# Interface variants of a minibinder against NTF2-related export protein

Target, NTF2-related export protein from Endopterygota: MIIEMEQDLKAKIDQACRTAEEFTKLYYESLDKRRYLISRMYMDSATLIWNGNGVTGKDNIQKFWTDLPSSEHSVHTLDAQPITGPEVANQLTFLVKVGGQVKYDDKNSKPFNQTFLITAMGDKWKIVSDCFRAQELLDNNTTS

Starting binder: GPSLADQAEFFVLAYLQLGDFLNSIEDEKDRDLARDYRRFLRRLDRASGDDAEEARRLLRVRRR

Here is the predicted structure of the unmutated complex.
Amino acid sequence: MIIEMEQDLKAKIDQACRTAEEFTKLYYESLDKRRYLISRMYMDSATLIWNGNGVTGKDNIQKFWTDLPSSEHSVHTLDAQPITGPEVANQLTFLVKVGGQVKYDDKNSKPFNQTFLITAMGDKWKIVSDCFRAQELLDNNTTS
Amino acid sequence: GPSLADQAEFFVLAYLQLGDFLNSIEDEKDRDLARDYRRFLRRLDRASGDDAEEARRLLRVRRR
Repeated sequence: MIIEMEQDLKAKIDQACRTAEEFTKLYYESLDKRRYLISRMYMDSATLIWNGNGVTGKDNIQKFWTDLPSSEHSVHTLDAQPITGPEVANQLTFLVKVGGQVKYDDKNSKPFNQTFLITAMGDKWKIVSDCFRAQELLDNNTTS
Repeated sequence: GPSLADQAEFFVLAYLQLGDFLNSIEDEKDRDLARDYRRFLRRLDRASGDDAEEARRLLRVRRR
């Protein structure tokens, strides 16, 4: 029994990692090159926290992303794990953590982290919760 | 820029995750994506080499 449970957990972790790879590839290509698609990746009631600013609802999230400058995201790290508990209502749900660099309007890139909570809705994956942070506190060098 | 294989993978993932954009005539966003896909297919049809063959393989295996 314990060995079978450990093998089942390994299989679920492997699924989460593969799902996260495919999801983030679709997500960032959409956001960077075909941003009009981005709302389709969110649940209707999804939430986004962008650098501490909250946005609720997929239509509001679409408008929020559309209003930002053109971007280019490079993913350097990707971690994924399955999530359980009452807040996910027994739906297959993965926590996805992304680290990398983002460039706006061909300016210098800056580091970002993004955390998605994604849930399976049939054979599709939808974002329940999205938290994005990019480094915006430092200028280039005010001492020179 | 993205290789032909990378572009093929994007369209496969879009079909699987976002739905059948090729047969949806009611949604302007699906029509735009379908037009982009058909343009990509025309470029791929004229291309040769390992990248093009991998792109063709991805479209055959993962298109569902």

All structures were modeled, and the effects on binding are computed estimates that have not been tested in the laboratory.

## Helix 1 and the surface around target L26

The first design carried L18→F in binder helix 1 and was predicted to bind about as well as the starting sequence, which remained the baseline. L18 lay against target L26, L37 and R40. Phenylalanine kept these contacts and also reached target M41, suggesting room for a larger hydrophobic group but little benefit from it.

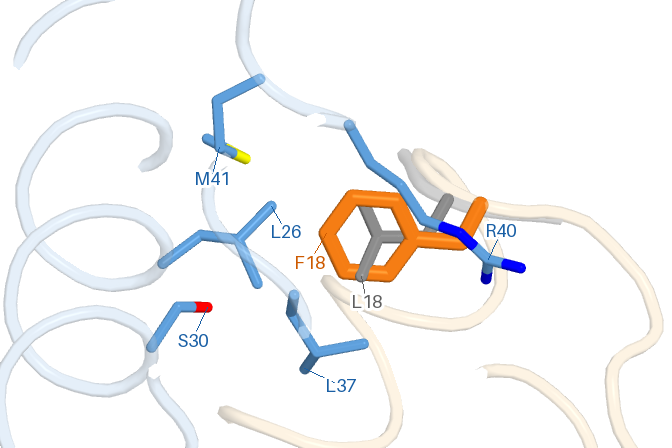
L18→F, with the old side chain in gray, the new one in orange, and target L26, S30, L37, R40 and M41 in blue. Here and below, any dashes link polar atoms that lie close in one sampled model; the text follows the consensus of the predictions, so the two can differ.

With L13→Y, predicted binding was worse. Binder L13 had rested against target E22 and L26, whereas the tyrosine design could not be placed reliably. A bulky ring may fit this site less well than leucine.

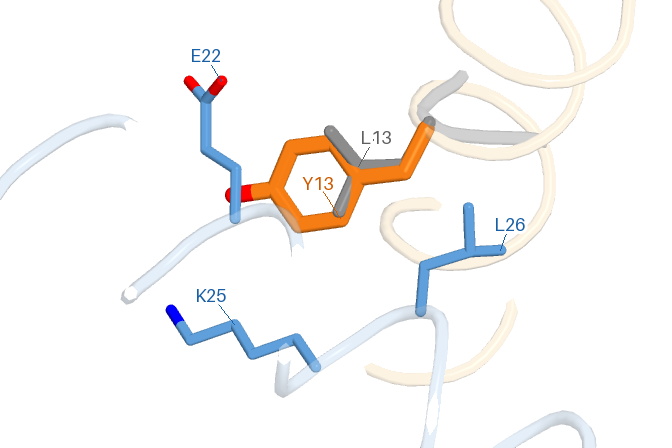
L13→Y beside target E22, K25 and L26.

L13→H was also predicted to bind worse, and its placement was uncertain. Both replacements introduced a rigid ring with polar atoms, so the surface at target E22 and L26 may prefer an aliphatic partner.

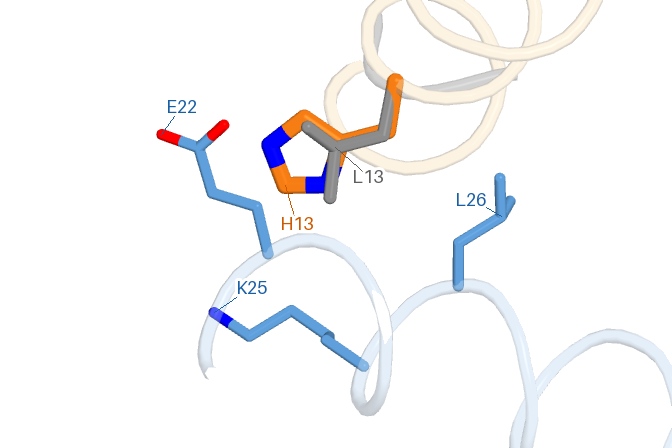
L13→H beside target E22, K25 and L26.

## Contacts with the target's strand and helices

Q17→E + K29→D left predicted binding essentially unchanged and was not kept. Like glutamine, binder E17 contacted target L26, K124 and W125 and hydrogen-bonded to the W125 backbone, consistent with their similar shapes. In helix 2, D29 still touched target Y36 but lacked the lysine's hydrogen bond to its backbone, and binder D32 lost contact with Y36.

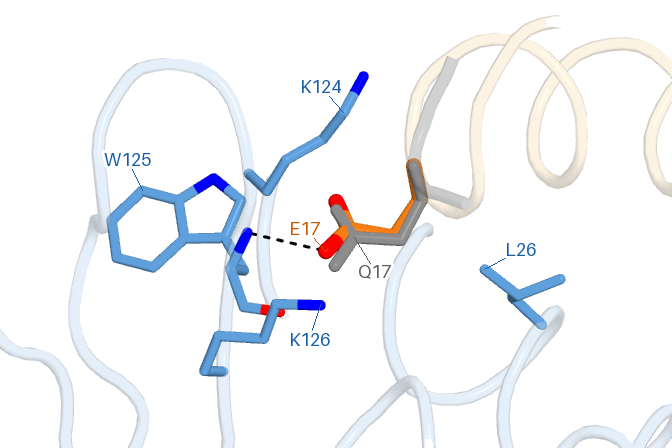
Q17→E with target L26, K124, W125 and K126.

The F10→P design was predicted to bind far worse. The binder's F10 ring had spanned target L26, E29 and R34, and no dependable binding mode emerged with proline. Proline removes the aromatic surface and probably also distorts helix 1, since it cannot donate a backbone hydrogen bond.

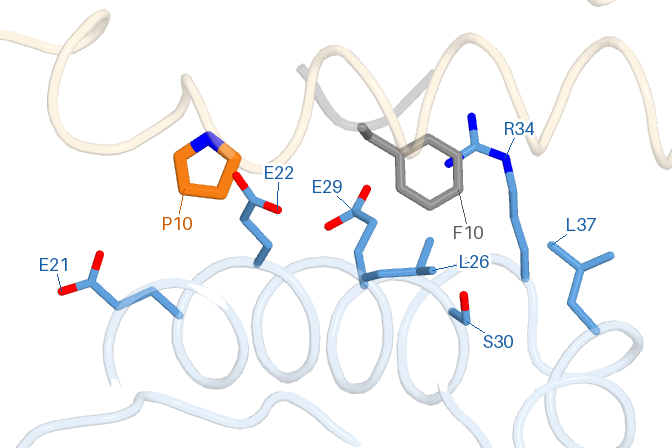
F10→P overlaid on the baseline pose, near target L26, E29, S30 and R34.

D6→E made no appreciable difference to predicted binding, and D6 was retained. Neither acidic side chain held a steady contact with the target. A hydrogen bond appeared elsewhere, between binder D36 and target Y36, without evident benefit.

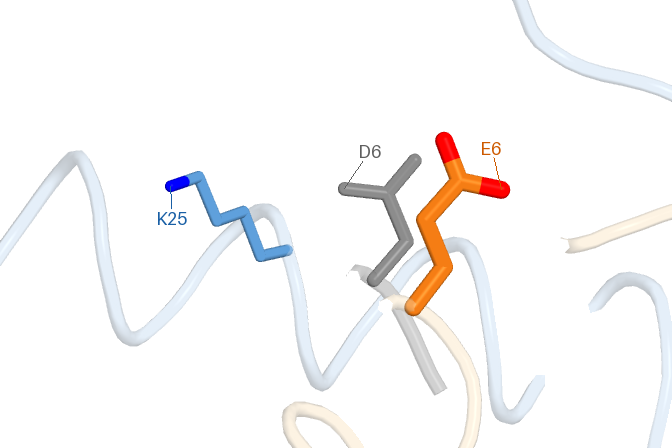
D6→E near target K25.

Predicted binding was far worse for E9→Q + L16→E, which gave no well-defined complex. Binder E9 had formed a salt bridge with target K25, which neutral glutamine cannot do. L16 had made a backbone hydrogen bond to target K124, and glutamate added a charge there. The two effects could not be separated.

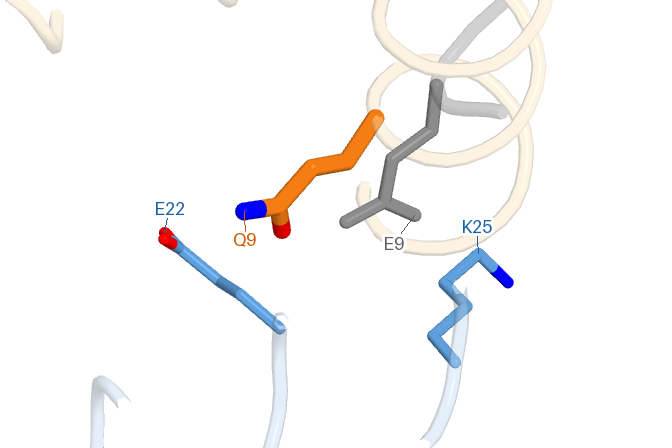
E9→Q overlaid on the baseline pose, with target E22 and K25.

A14→Q + Q17→A was likewise predicted to bind far worse, with no reliable placement. Binder A14 had only grazed target L26, while Q17 had contacted L26, K124 and W125. Alanine cannot supply the side-chain hydrogen bond to the target W125 backbone, and glutamine at position 14 may have crowded the interface.

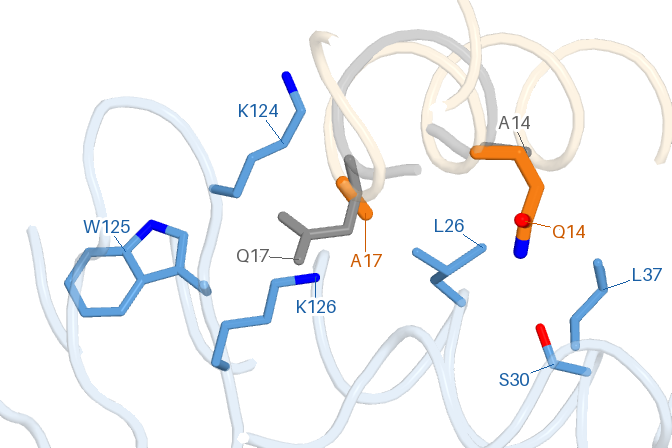
A14→Q + Q17→A overlaid on the baseline pose, near target L26, L37, K124 and W125.

## Helix 2 at target Y36

The D32→R design was predicted to bind far better and became the baseline. Both side chains lay against target Y36, but binder L33 now made a backbone hydrogen bond to that tyrosine, while binder Q17 lost its packing against target W125. Arginine's long chain and flat, positive tip suit an aromatic neighbor and may have seated helix 2 better, although the contact changes were modest for so large a gain.

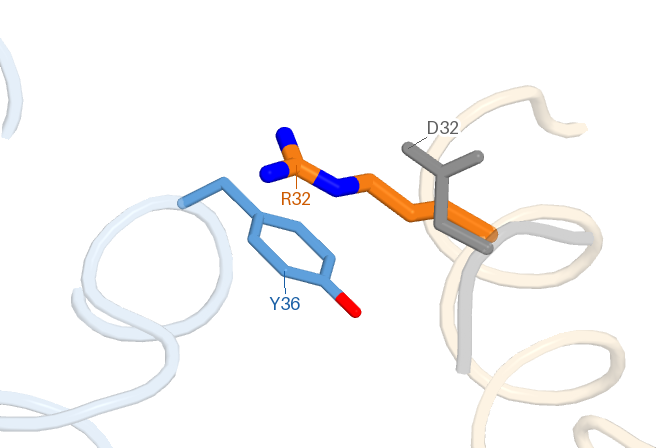
D32→R beside target Y36.

## The hydrophobic center and its charged rim

On this baseline, F10→L + L16→M made predicted binding far worse. Binder L10 touched target K25 and E29, giving up the ring's contacts with L26 and R34. M16 only brushed target K124, where L16 had made a backbone hydrogen bond. The binder shifted, and its E9 lost the salt bridge to target K25. Either edit could have caused the movement.

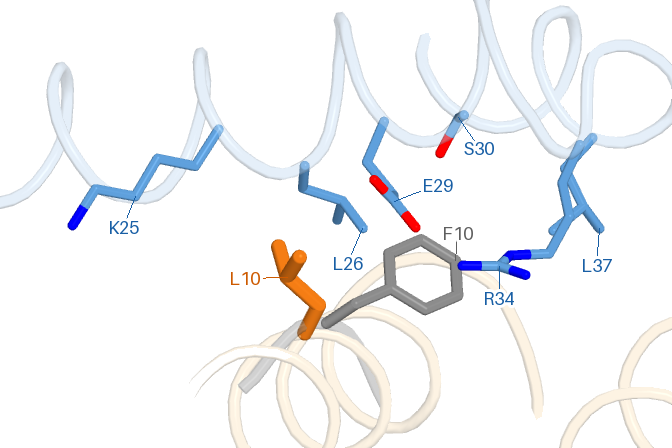
F10→L among target K25, L26, E29, S30, R34 and L37.

L13→V + D30→L was predicted to bind far worse and left the binder's position unresolved. Valine is shorter than leucine and less favorable in helices, so it may have covered target E22 and L26 poorly. Leucine at binder position 30 could not replace the aspartate's salt bridge with target R40.

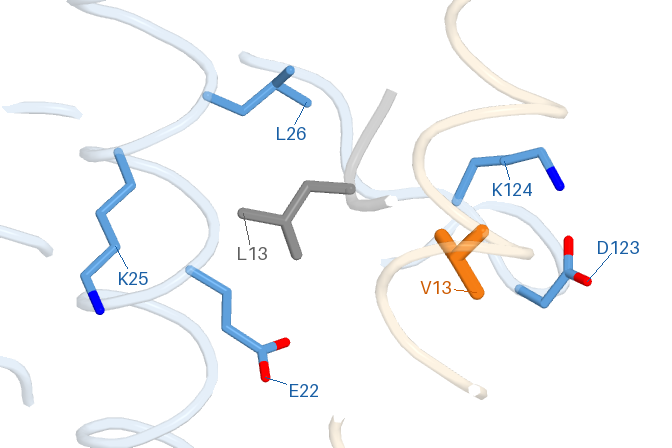
L13→V overlaid on the baseline pose, with target E22, K25, L26, D123 and K124.

For A14→R + R32→Y, predicted binding was again far worse, and no convincing complex formed. Arginine may not fit where binder A14 sat near target L26, and tyrosine replaced the favorable arginine against target Y36. Neither edit was examined alone.

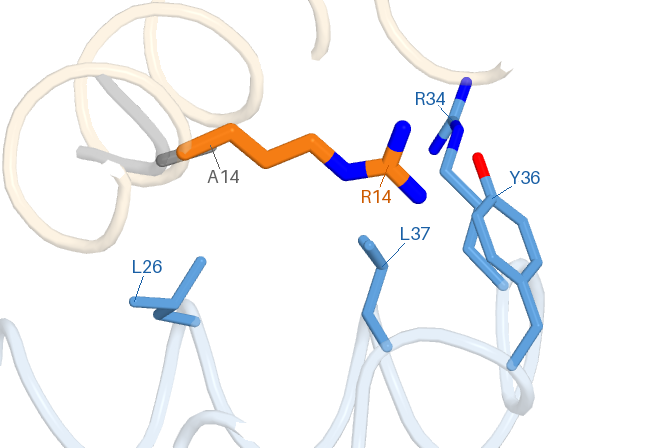
A14→R overlaid on the baseline pose, with target L26, R34, Y36 and L37.

L18→F, now in the presence of binder R32, was predicted to bind about as well as the baseline and was not adopted. Here leucine contacted target L26 and R40, and phenylalanine added L37 and M41. As before, wider contact brought no clear advantage.

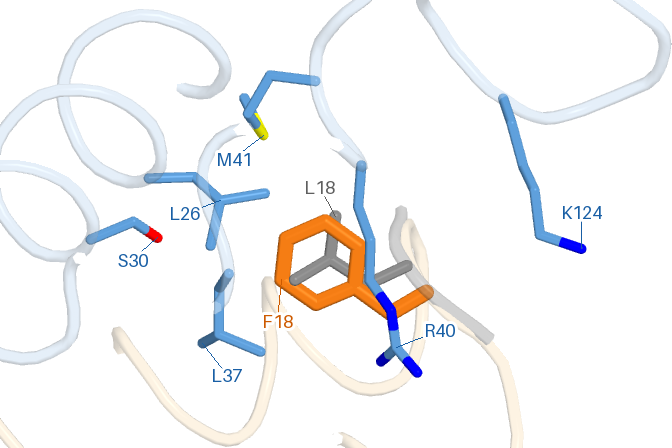
L18→F among target L26, S30, L37, R40, M41 and K124.

## Around target R34, Y36 and R40

K29→D + R62→I was predicted to bind better, and both edits joined R32 in the baseline. Binder D29 stayed against target Y36 but lost the lysine's hydrogen bonds to the Y36 backbone and to S39. Elsewhere, binder Q17 gained a hydrogen bond to the target D123 backbone, and binder L18 gained a backbone hydrogen bond to target R40. Position 62, in helix 3, had no steady target contact before or after.

An acidic residue may suit the vicinity of target R40 better than lysine does. However, K29→D had brought no gain alongside Q17→E in the starting sequence, so neither edit could be credited individually.

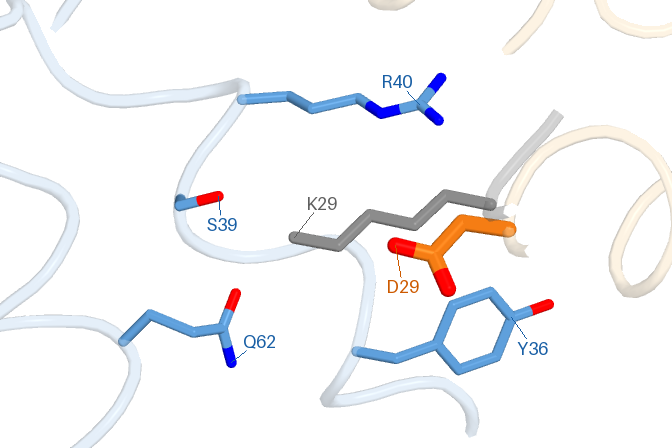
K29→D with target Y36, S39, R40 and Q62.

The F11→P + D36→R design was predicted to bind far worse and could not be positioned with confidence. Both original binder residues had engaged target R34, F11 through packing and D36 through a salt bridge. Proline may have disrupted helix 1, and the new arginine would be expected to repel R34.

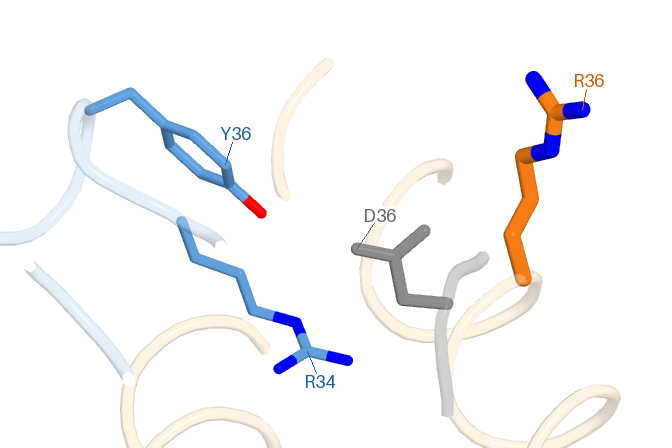
D36→R overlaid on the baseline pose, with target R34 and Y36.

With E9→Q + D29→A, predicted binding was worse. Binder Q9 still touched target K25 but without the salt bridge, and A29 remained against target Y36. Binder L13 gained contact with K25, while Q17 lost its bond to the target D123 backbone. Removing either negative charge may have reduced attraction to nearby basic target residues.

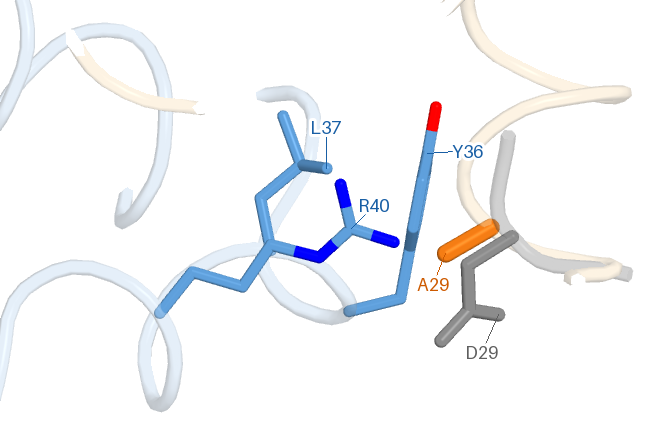
D29→A with target Y36, L37 and R40.

## Side chains facing target L26

L18→K + D29→E was predicted to bind far worse, with no settled binding mode. Binder L18 had covered target L26, L37 and R40, and D29 had touched target Y36. A lysine between hydrophobic residues and an arginine seems the likelier cause, although the edits were not separated.

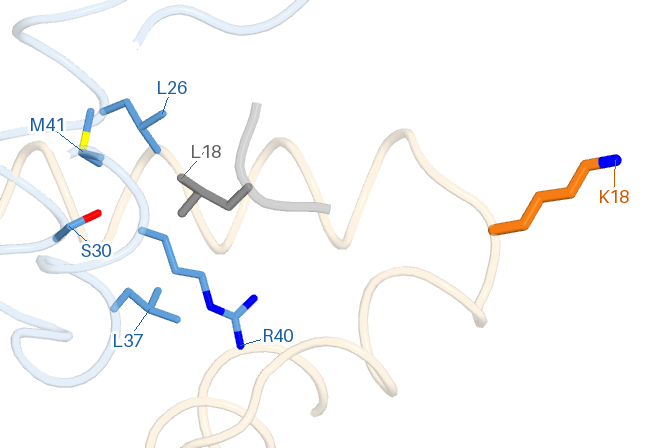
L18→K overlaid on the baseline pose, among target L26, S30, L37, R40 and M41.

F10→T made predicted binding far worse. Threonine kept contact with target E29 but reached neither L26 nor R34. Binder L13 picked up target K25, and binder Q17 lost its bond to the target D123 backbone. Together with the proline and leucine designs, this suggested that position 10 needs the breadth of an aromatic ring.

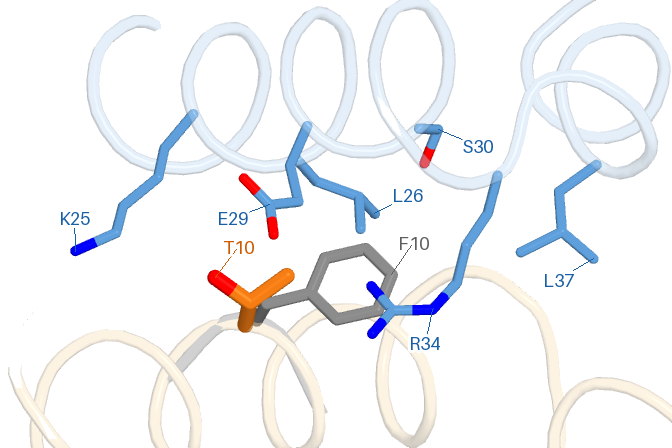
F10→T among target K25, L26, E29, S30, R34 and L37.

## The interface as a whole

The best design carried K29→D + D32→R + R62→I. It was predicted to bind far better than the starting sequence, and its interface was modeled with confidence.

Final binder: GPSLADQAEFFVLAYLQLGDFLNSIEDEDDRRLARDYRRFLRRLDRASGDDAEEARRLLRVIRR

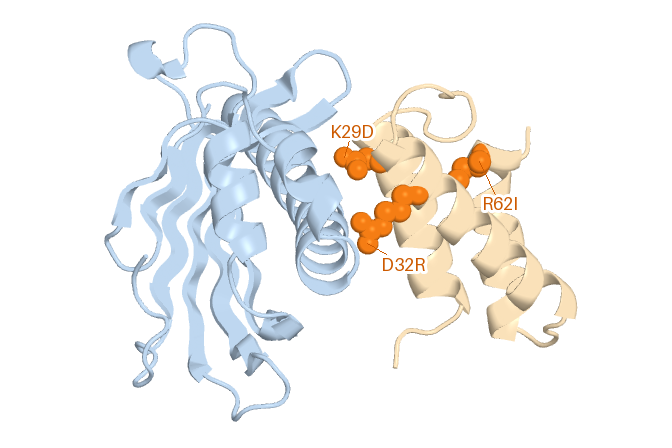
The final complex, with the target in pale blue, the binder in pale orange and the side chains that differ from the start as orange spheres.

The predictions favor a binder whose helix 1 surrounds target L26 with hydrophobic side chains: phenylalanine at position 10, leucine at 13, and leucine or phenylalanine at 18. Glutamine at 17, or apparently glutamate, can hydrogen-bond to the target's W125 backbone. In helix 2, arginine at 32 against target Y36 was the clearest single gain. Acidic residues complete the modeled rim, with binder E9 meeting target K25, D36 meeting target R34, and D27 and D30 meeting target R40. Support for E9, D30 and D36, as for D29 and a small residue at 14, came only from paired edits, and D27 was never varied.

The predictions disfavor shrinking binder F10 or placing polar rings at 13. Less directly, they argue against proline in helix 1, a positive charge at 18, long side chains at 14, and removing or reversing the charges that face the target's basic residues.